The site on this tetratricopeptide repeat protein posed a problem of mixed chemistry. Its largely helical surface set aromatic and aliphatic side chains among histidines and charged groups, so a nanobody had to cover the nonpolar parts without stranding polar atoms away from water.

Target sequence: MSRIEKLLEFMKTSGKDSFLQHALALEYIKVDKDEEARKLFNELLLREPTYIGSYYHLGKLLERVADFDKAIRIYKRGMEEAKKAGDQHSYNELQGALEDLEE

Starting nanobody: EVQVVESGGGLVQPGGSLRLSCAASGFSSSFVISIFAWYRQAPGNQHERVAIIRLGGSTDYRDSVKGRFTISRDNAKNTGYLQMNSLKSEDTAVYYCATRLRRRSGSGDEAVYWGQGTQVTVSS

Predicted starting complex, target first:
Amino acid sequence: MSRIEKLLEFMKTSGKDSFLQHALALEYIKVDKDEEARKLFNELLLREPTYIGSYYHLGKLLERVADFDKAIRIYKRGMEEAKKAGDQHSYNELQGALEDLEE
Amino acid sequence: EVQVVESGGGLVQPGGSLRLSCAASGFSSSFVISIFAWYRQAPGNQHERVAIIRLGGSTDYRDSVKGRFTISRDNAKNTGYLQMNSLKSEDTAVYYCATRLRRRSGSGDEAVYWGQGTQVTVSS
């Protein structure tokens, strides 16, 4: 059973679960299902805006599809949440991605 | 090559205790396990998240196990644990460990790896 099939199995029979949604979105990116991944990240962050780990990946996905304005907004939002949580690792990761876009 | 192996399941009477282990291996030292998570499923029931522990030690528990179950981790051994006390018949399930691996430098390379499950049976 593939990682995607196992994640779908668990998600089918559980409620909304940010851990599973994040993991599935990353697997979809690996198989070039960017729209499915984007929908998962958007739904996840609407429900749980404090799920800081997803902001970086959504921003990178938005860069891939050339939506740079949204990528910038997503990185900045993620940095705000990371700062509130004292999550310096995530803040630095997001800051680096934002700086690379703003040459 | 990443392997996740659960152990510690078994048959126990109501009120008893079990300790589950989740050992992860097959990855280089450039990776870290950012999250250990335990899920469970009884036959005919939904899969449900039991507990999560993050690298920094913060935890979340399903309400029905709070006060009875304790998740912990030993980062040196890449092993997570679930101490299950005051077990009830409704805790009977296959318990699955999920591990989220990421690079220590924090850029982008992450995936979730699952164990095969370990049976816990609480029966009088």

All structures and outcomes here were predicted by a structural model and, though plausible, remain untested. Residues are numbered sequentially along each chain, not by an antibody convention.

At the start, binder residues Ile35, Ala37, Tyr39, Ile52, Ala98, Arg100 and Val112 surrounded target Phe19. Framework side chains covered target Phe10 and paired with Asp17, while CDR3 reached target His22, His57 and His89. Each mutant was made from, and compared with, the best design so far, called the incumbent.

## Mutant 1: Ala98Lys and Arg102Leu

With Ala98Lys and Arg102Leu in CDR3, the mutant ranked far lower than the starting design. Ala98 had rested against target Phe19, and Arg102 against target His89. No reliable pose emerged. A long, charged lysine may have fitted poorly beside the phenyl ring, but the two effects could not be separated.

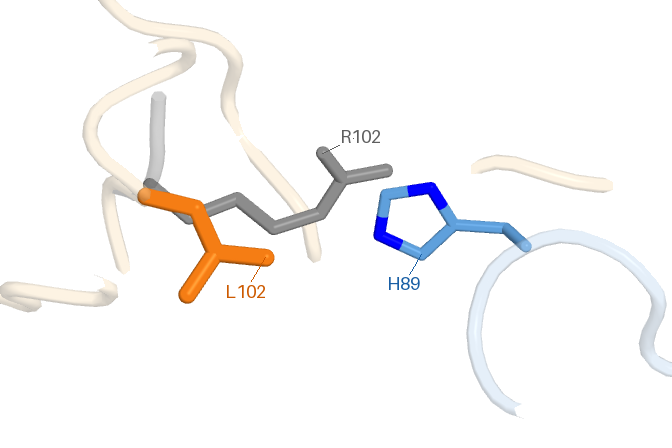
Arg102Leu near target His89, with the mutant laid onto the earlier pose, the old side chain gray, the new one orange and the target residue blue. Only one of the repeated predictions is pictured each time, with dashes for its possible hydrogen bonds; only those that persist from model to model count as bonds in the text.

## Mutant 2: Val112Glu

Val112Glu, also in CDR3, ranked far lower. Valine had lain against target Phe19 and Ala23, and the mutant could not be placed confidently. Those nonpolar neighbours probably offered a carboxylate nothing in return for shedding its water.

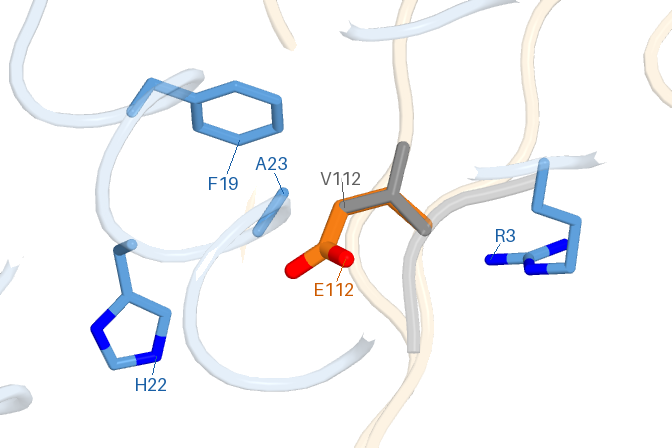
Val112Glu beside target Arg3, Phe19, His22 and Ala23.

## Mutant 3: Glu110Leu

The CDR3 substitution Glu110Leu ranked far lower. Glutamate had hydrogen-bonded to target His22 and His57 while touching Leu26. The new pose was uncertain, but leucine cannot accept hydrogen bonds through its side chain, which suggested that nonpolar contact was insufficient here.

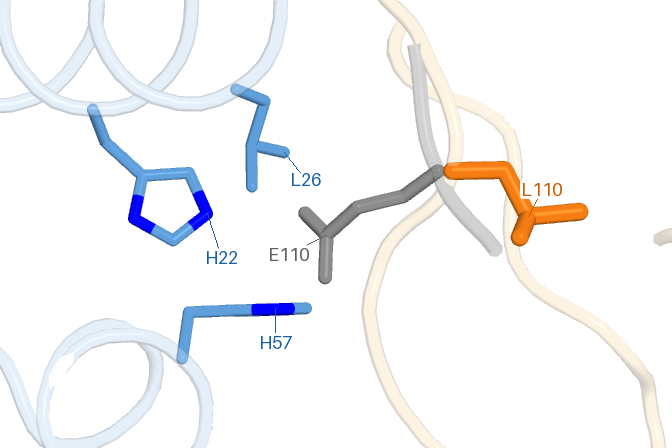
Glu110Leu with target His22, Leu26 and His57.

## Mutant 4: Ile35Met and Val112Ile

Pairing Ile35Met in CDR1 with Val112Ile gave a mutant that ranked lower. Both original residues had touched target Phe19, and no dependable pose showed their replacements' contacts. Since both substitutions preserved nonpolar character, size or shape probably mattered at one position or both.

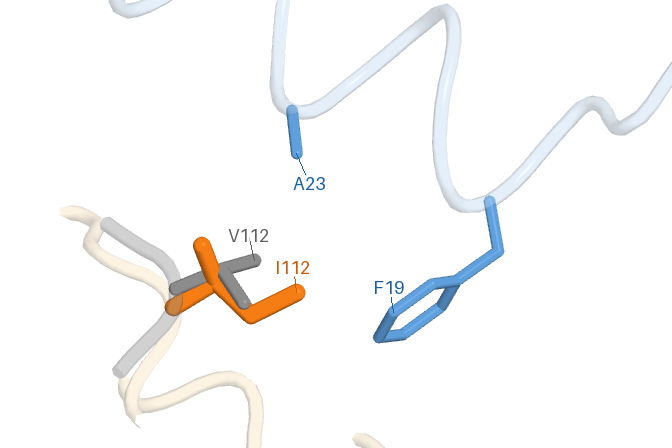
Val112Ile beside target Phe19 and Ala23.

## Mutant 5: Asp60Asn

Asp60Asn in CDR2 ranked higher and became the incumbent. The substitution removed a negative charge, but neither side chain touched the target consistently. Elsewhere, binder Arg100 lost its hydrogen bond to the target Phe19 backbone, Gly115 its backbone bond to target Lys6, and Glu110 its packing against target His57. The contacts did not explain the gain.

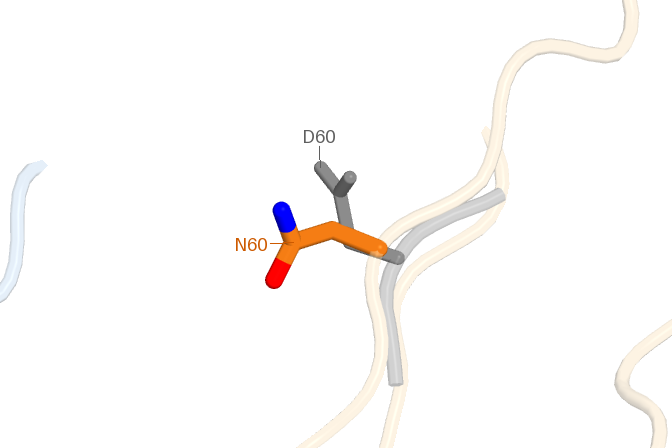
Asp60Asn, with no target residue near enough to draw.

## Mutant 6: Glu110Leu

Repeated in the Asn60 background, Glu110Leu ranked far lower. Glutamate had bonded to target His22 and His57 and, through its backbone, to Lys30. Leucine merely grazed target Leu26 and Lys30. Binder Asp109 picked up a hydrogen bond to His22, apparently too little to compensate.

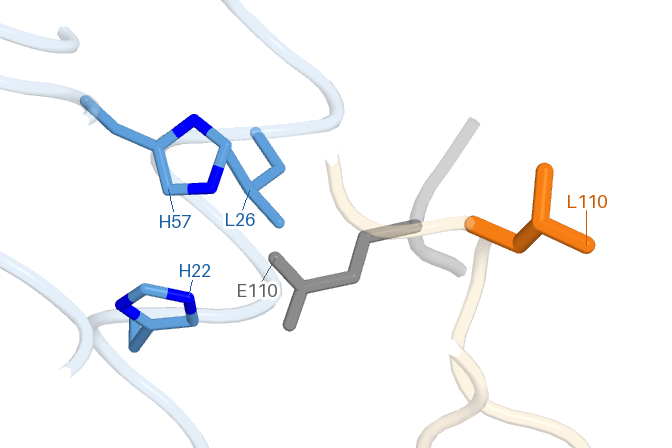
Glu110Leu among target His22, Leu26 and His57.

## Mutant 7: Ile35Leu and Glu110Gln

Together, Ile35Leu and Glu110Gln ranked far lower. No trustworthy pose remained to show the fate of their contacts with target Phe19 and the histidine pair, respectively. Glutamine keeps glutamate's size but lacks its charge, so the carboxylate may have mattered, although altered branching at position 35 could also have been responsible.

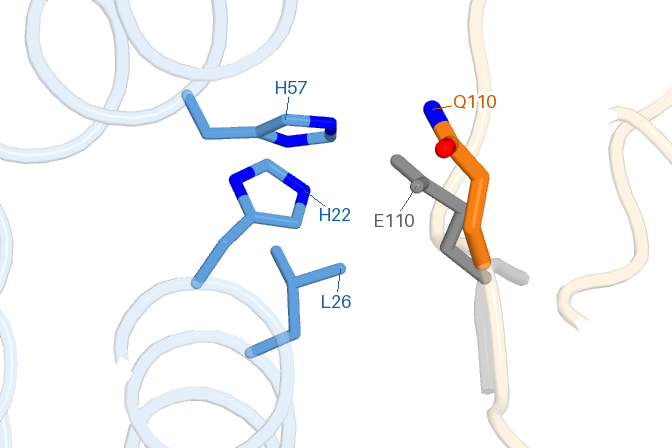
Glu110Gln with target His22, Leu26 and His57.

## Mutant 8: Ser34Asp and Ala111Lys

Ser34Asp in CDR1 and Ala111Lys in CDR3 ranked higher, and both were carried forward. Position 34 made no lasting target contact before or after. Lysine, like alanine, lay against target Arg3, but brought positive charge near Arg3 and Lys30, normally a liability. Meanwhile, binder Ser107 gained hydrogen bonds to target Glu93, and Val112 a backbone bond to Arg3. The loop may have settled more favourably, though neither substitution could be credited alone.

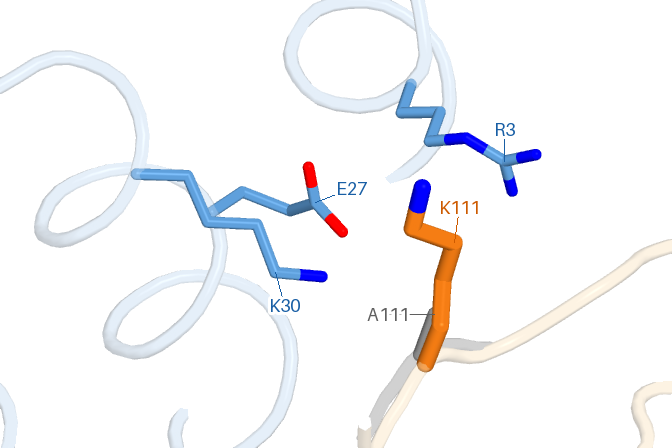
Ala111Lys near target Arg3, Glu27 and Lys30.

## Mutant 9: Arg100Leu

The Arg100Leu mutant ranked higher and replaced the incumbent. This CDR3 arginine had contacted target Phe19 and His22 and hydrogen-bonded to Tyr51. Leucine only brushed target Phe19, His22 and Leu26, while binder Glu110 regained its packing against His57. Removing a bulky cation from partly nonpolar surroundings may have been worth more than the lost bond.

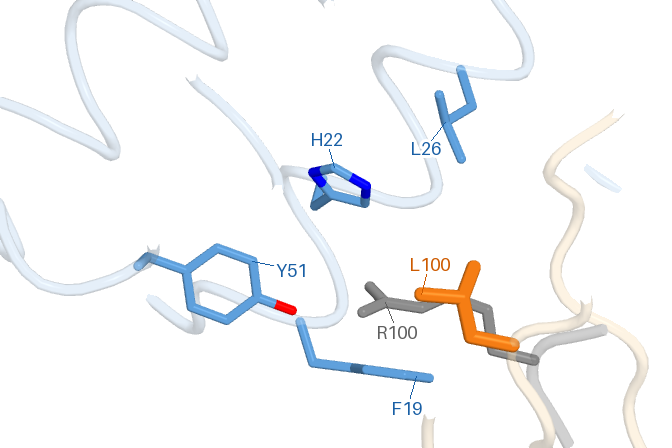
Arg100Leu among target Phe19, His22, Leu26 and Tyr51.

## Mutant 10: Leu100Val and Gly106Thr

Combining Leu100Val and Gly106Thr in CDR3 produced a lower rank. Valine nevertheless packed against target Phe19, and threonine hydrogen-bonded to target Tyr56 and Glu93, where glycine had only skimmed His89 and Glu93. These added contacts left the decline unexplained; losing glycine's backbone freedom was one possible cost.

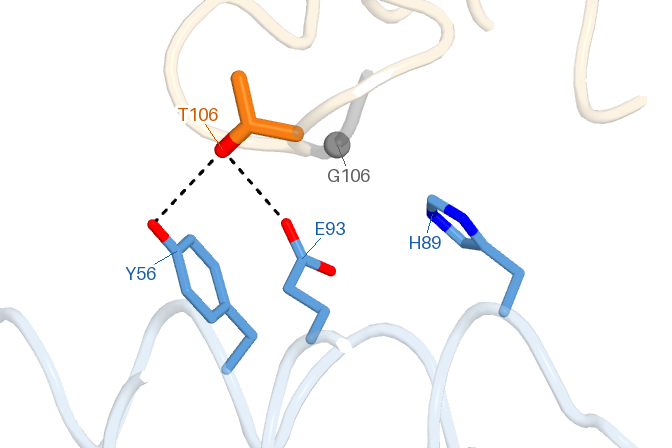
Gly106Thr near target Tyr56, His89 and Glu93.

## Mutant 11: Tyr113Trp

Tyr113Trp in CDR3 ranked about level with the incumbent and was not kept. Tyrosine had leaned on target Arg3, whereas tryptophan scarcely reached it, and binder Glu110 lost its packing against target His57. The larger ring offered no evident advantage.

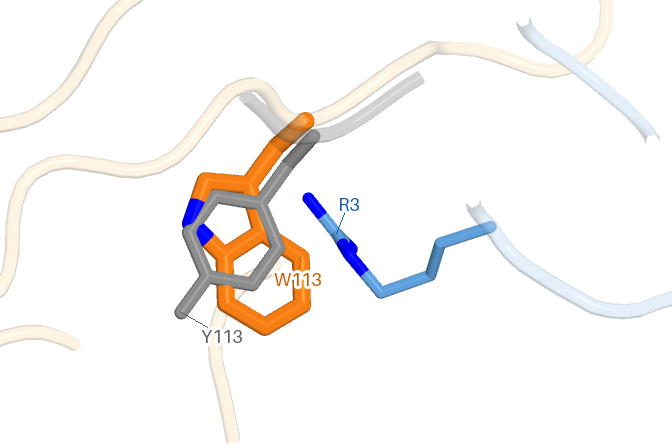
Tyr113Trp beside target Arg3.

## Mutant 12: Ala98Val

Ala98Val left the rank essentially unchanged, so alanine stayed. Valine reached target Phe10 as well as Phe19, and binder Leu100 drew closer to Phe19. However, binder Val112 lost contact with that ring, and His47 lost a backbone bond to target Thr13. The extra bulk seemed to redistribute contacts without improving the fit.

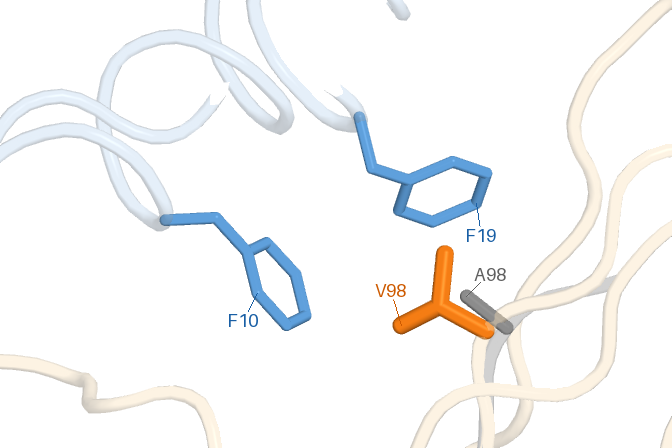
Ala98Val with target Phe10 and Phe19.

## Mutant 13: Glu110Met

Glu110Met ranked far lower and yielded no convincing pose. Methionine is long and flexible but cannot reproduce a carboxylate's bonds to target His22 and His57. As with leucine, their loss was the likely cause.

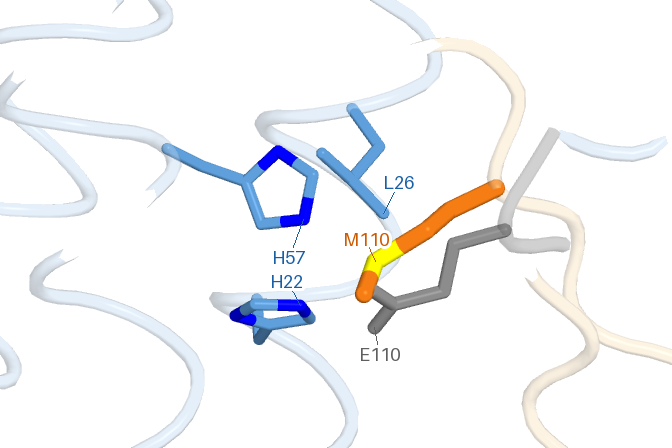
Glu110Met near target His22, Leu26 and His57.

## Mutant 14: Ser107Phe and Tyr113Asp

The CDR3 mutant carrying Ser107Phe and Tyr113Asp ranked lower. Phenylalanine spread over target Gly53, Tyr56, Ser90 and Glu93 and made a backbone bond to His57, but gave up serine's hydrogen bonds to Glu93. Aspartate exchanged tyrosine's packing against target Arg3 for a salt bridge. Either trade may have cost more than it returned.

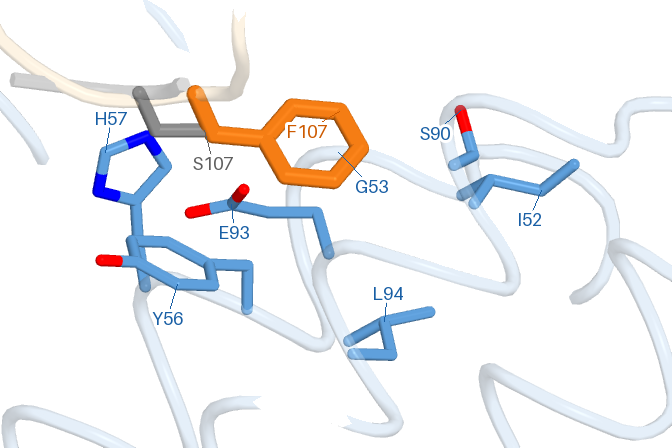
Ser107Phe amid target residues including Gly53, Tyr56, His57, Ser90 and Glu93.

## Mutant 15: Ser107Asn and Val112His

Ser107Asn with Val112His ranked far lower. Asparagine made only glancing contact with target Tyr56 and Glu93, losing serine's hydrogen bonds, while histidine kept target Ala23 but lost Phe19. Binder Ala37 and Tyr96 also parted from target Phe19 and Phe10, respectively, suggesting a wider loosening that either substitution could have started.

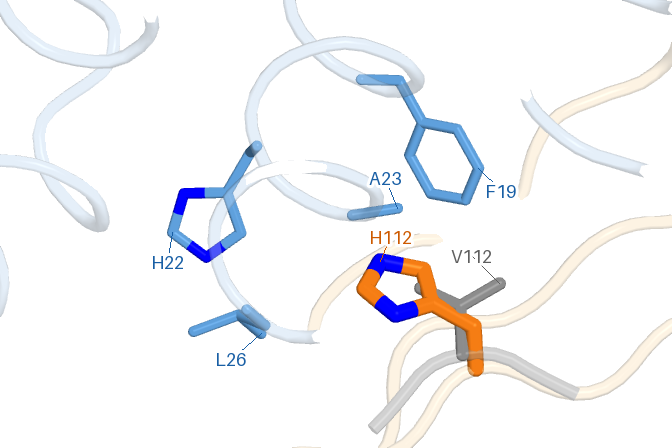
Val112His beside target Phe19, His22, Ala23 and Leu26.

## Mutant 16: Ala37Tyr

In CDR1, Ala37Tyr ranked far lower. Alanine's methyl group had sat directly against target Phe19, and the mutant had no reliable placement. A phenol ring probably claimed space that the target's own ring needed.

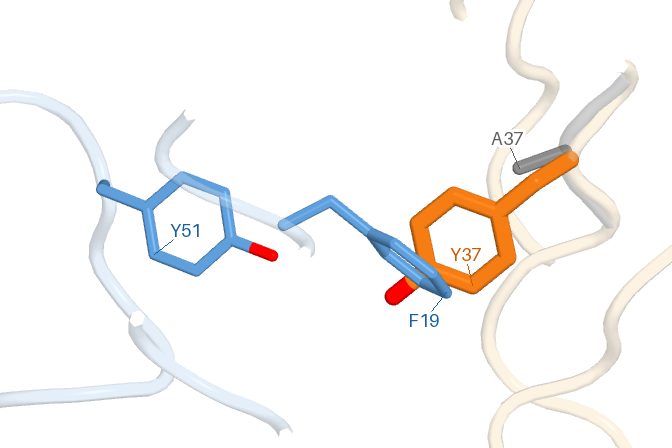
Ala37Tyr laid onto the earlier pose, with target Phe19 and Tyr51.

## The resulting design

Mutant 9 was the best overall. It carried Ser34Asp, Asp60Asn, Arg100Leu and Ala111Lys, ranked far higher than the starting nanobody, and had a confidently predicted interface.

Final sequence: EVQVVESGGGLVQPGGSLRLSCAASGFSSSFVIDIFAWYRQAPGNQHERVAIIRLGGSTNYRDSVKGRFTISRDNAKNTGYLQMNSLKSEDTAVYYCATLLRRRSGSGDEKVYWGQGTQVTVSS

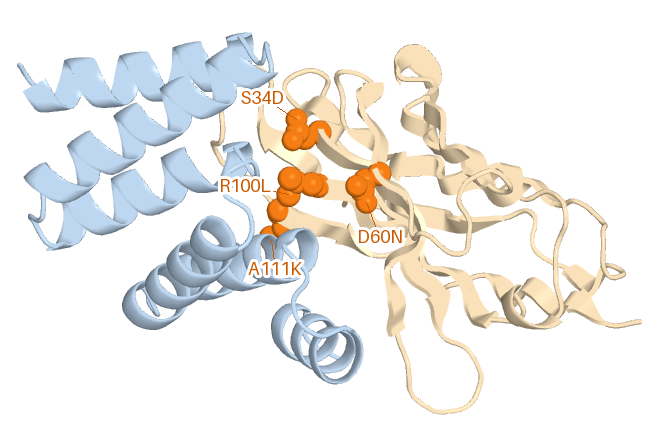
The final complex, with the target pale blue, the binder pale orange and the side chains that differ from the start as orange spheres.

## What the target asked of a binder

The predictions favoured a closely fitted nonpolar pocket for target Phe19, built from binder Ile35, Ala37, Tyr39, Ile52, Ala98 and Val112. Position 37 suited a small side chain, position 98 tolerated valine, and nearby position 100 did better with leucine than arginine. In the framework, Tyr39, His47, Tyr96 and Trp114 covered target Phe10, while Tyr39 and Arg49 engaged target Asp17, although none of these was varied.

On the polar side, the predictions favoured glutamate at binder position 110, bridging target His22 and His57. Serine at 107, bonded to target Glu93, also appeared useful, but was changed only in double mutants. The changes to avoid were a large ring at 37, a negative charge at 112 and any loss of the carboxylate at 110.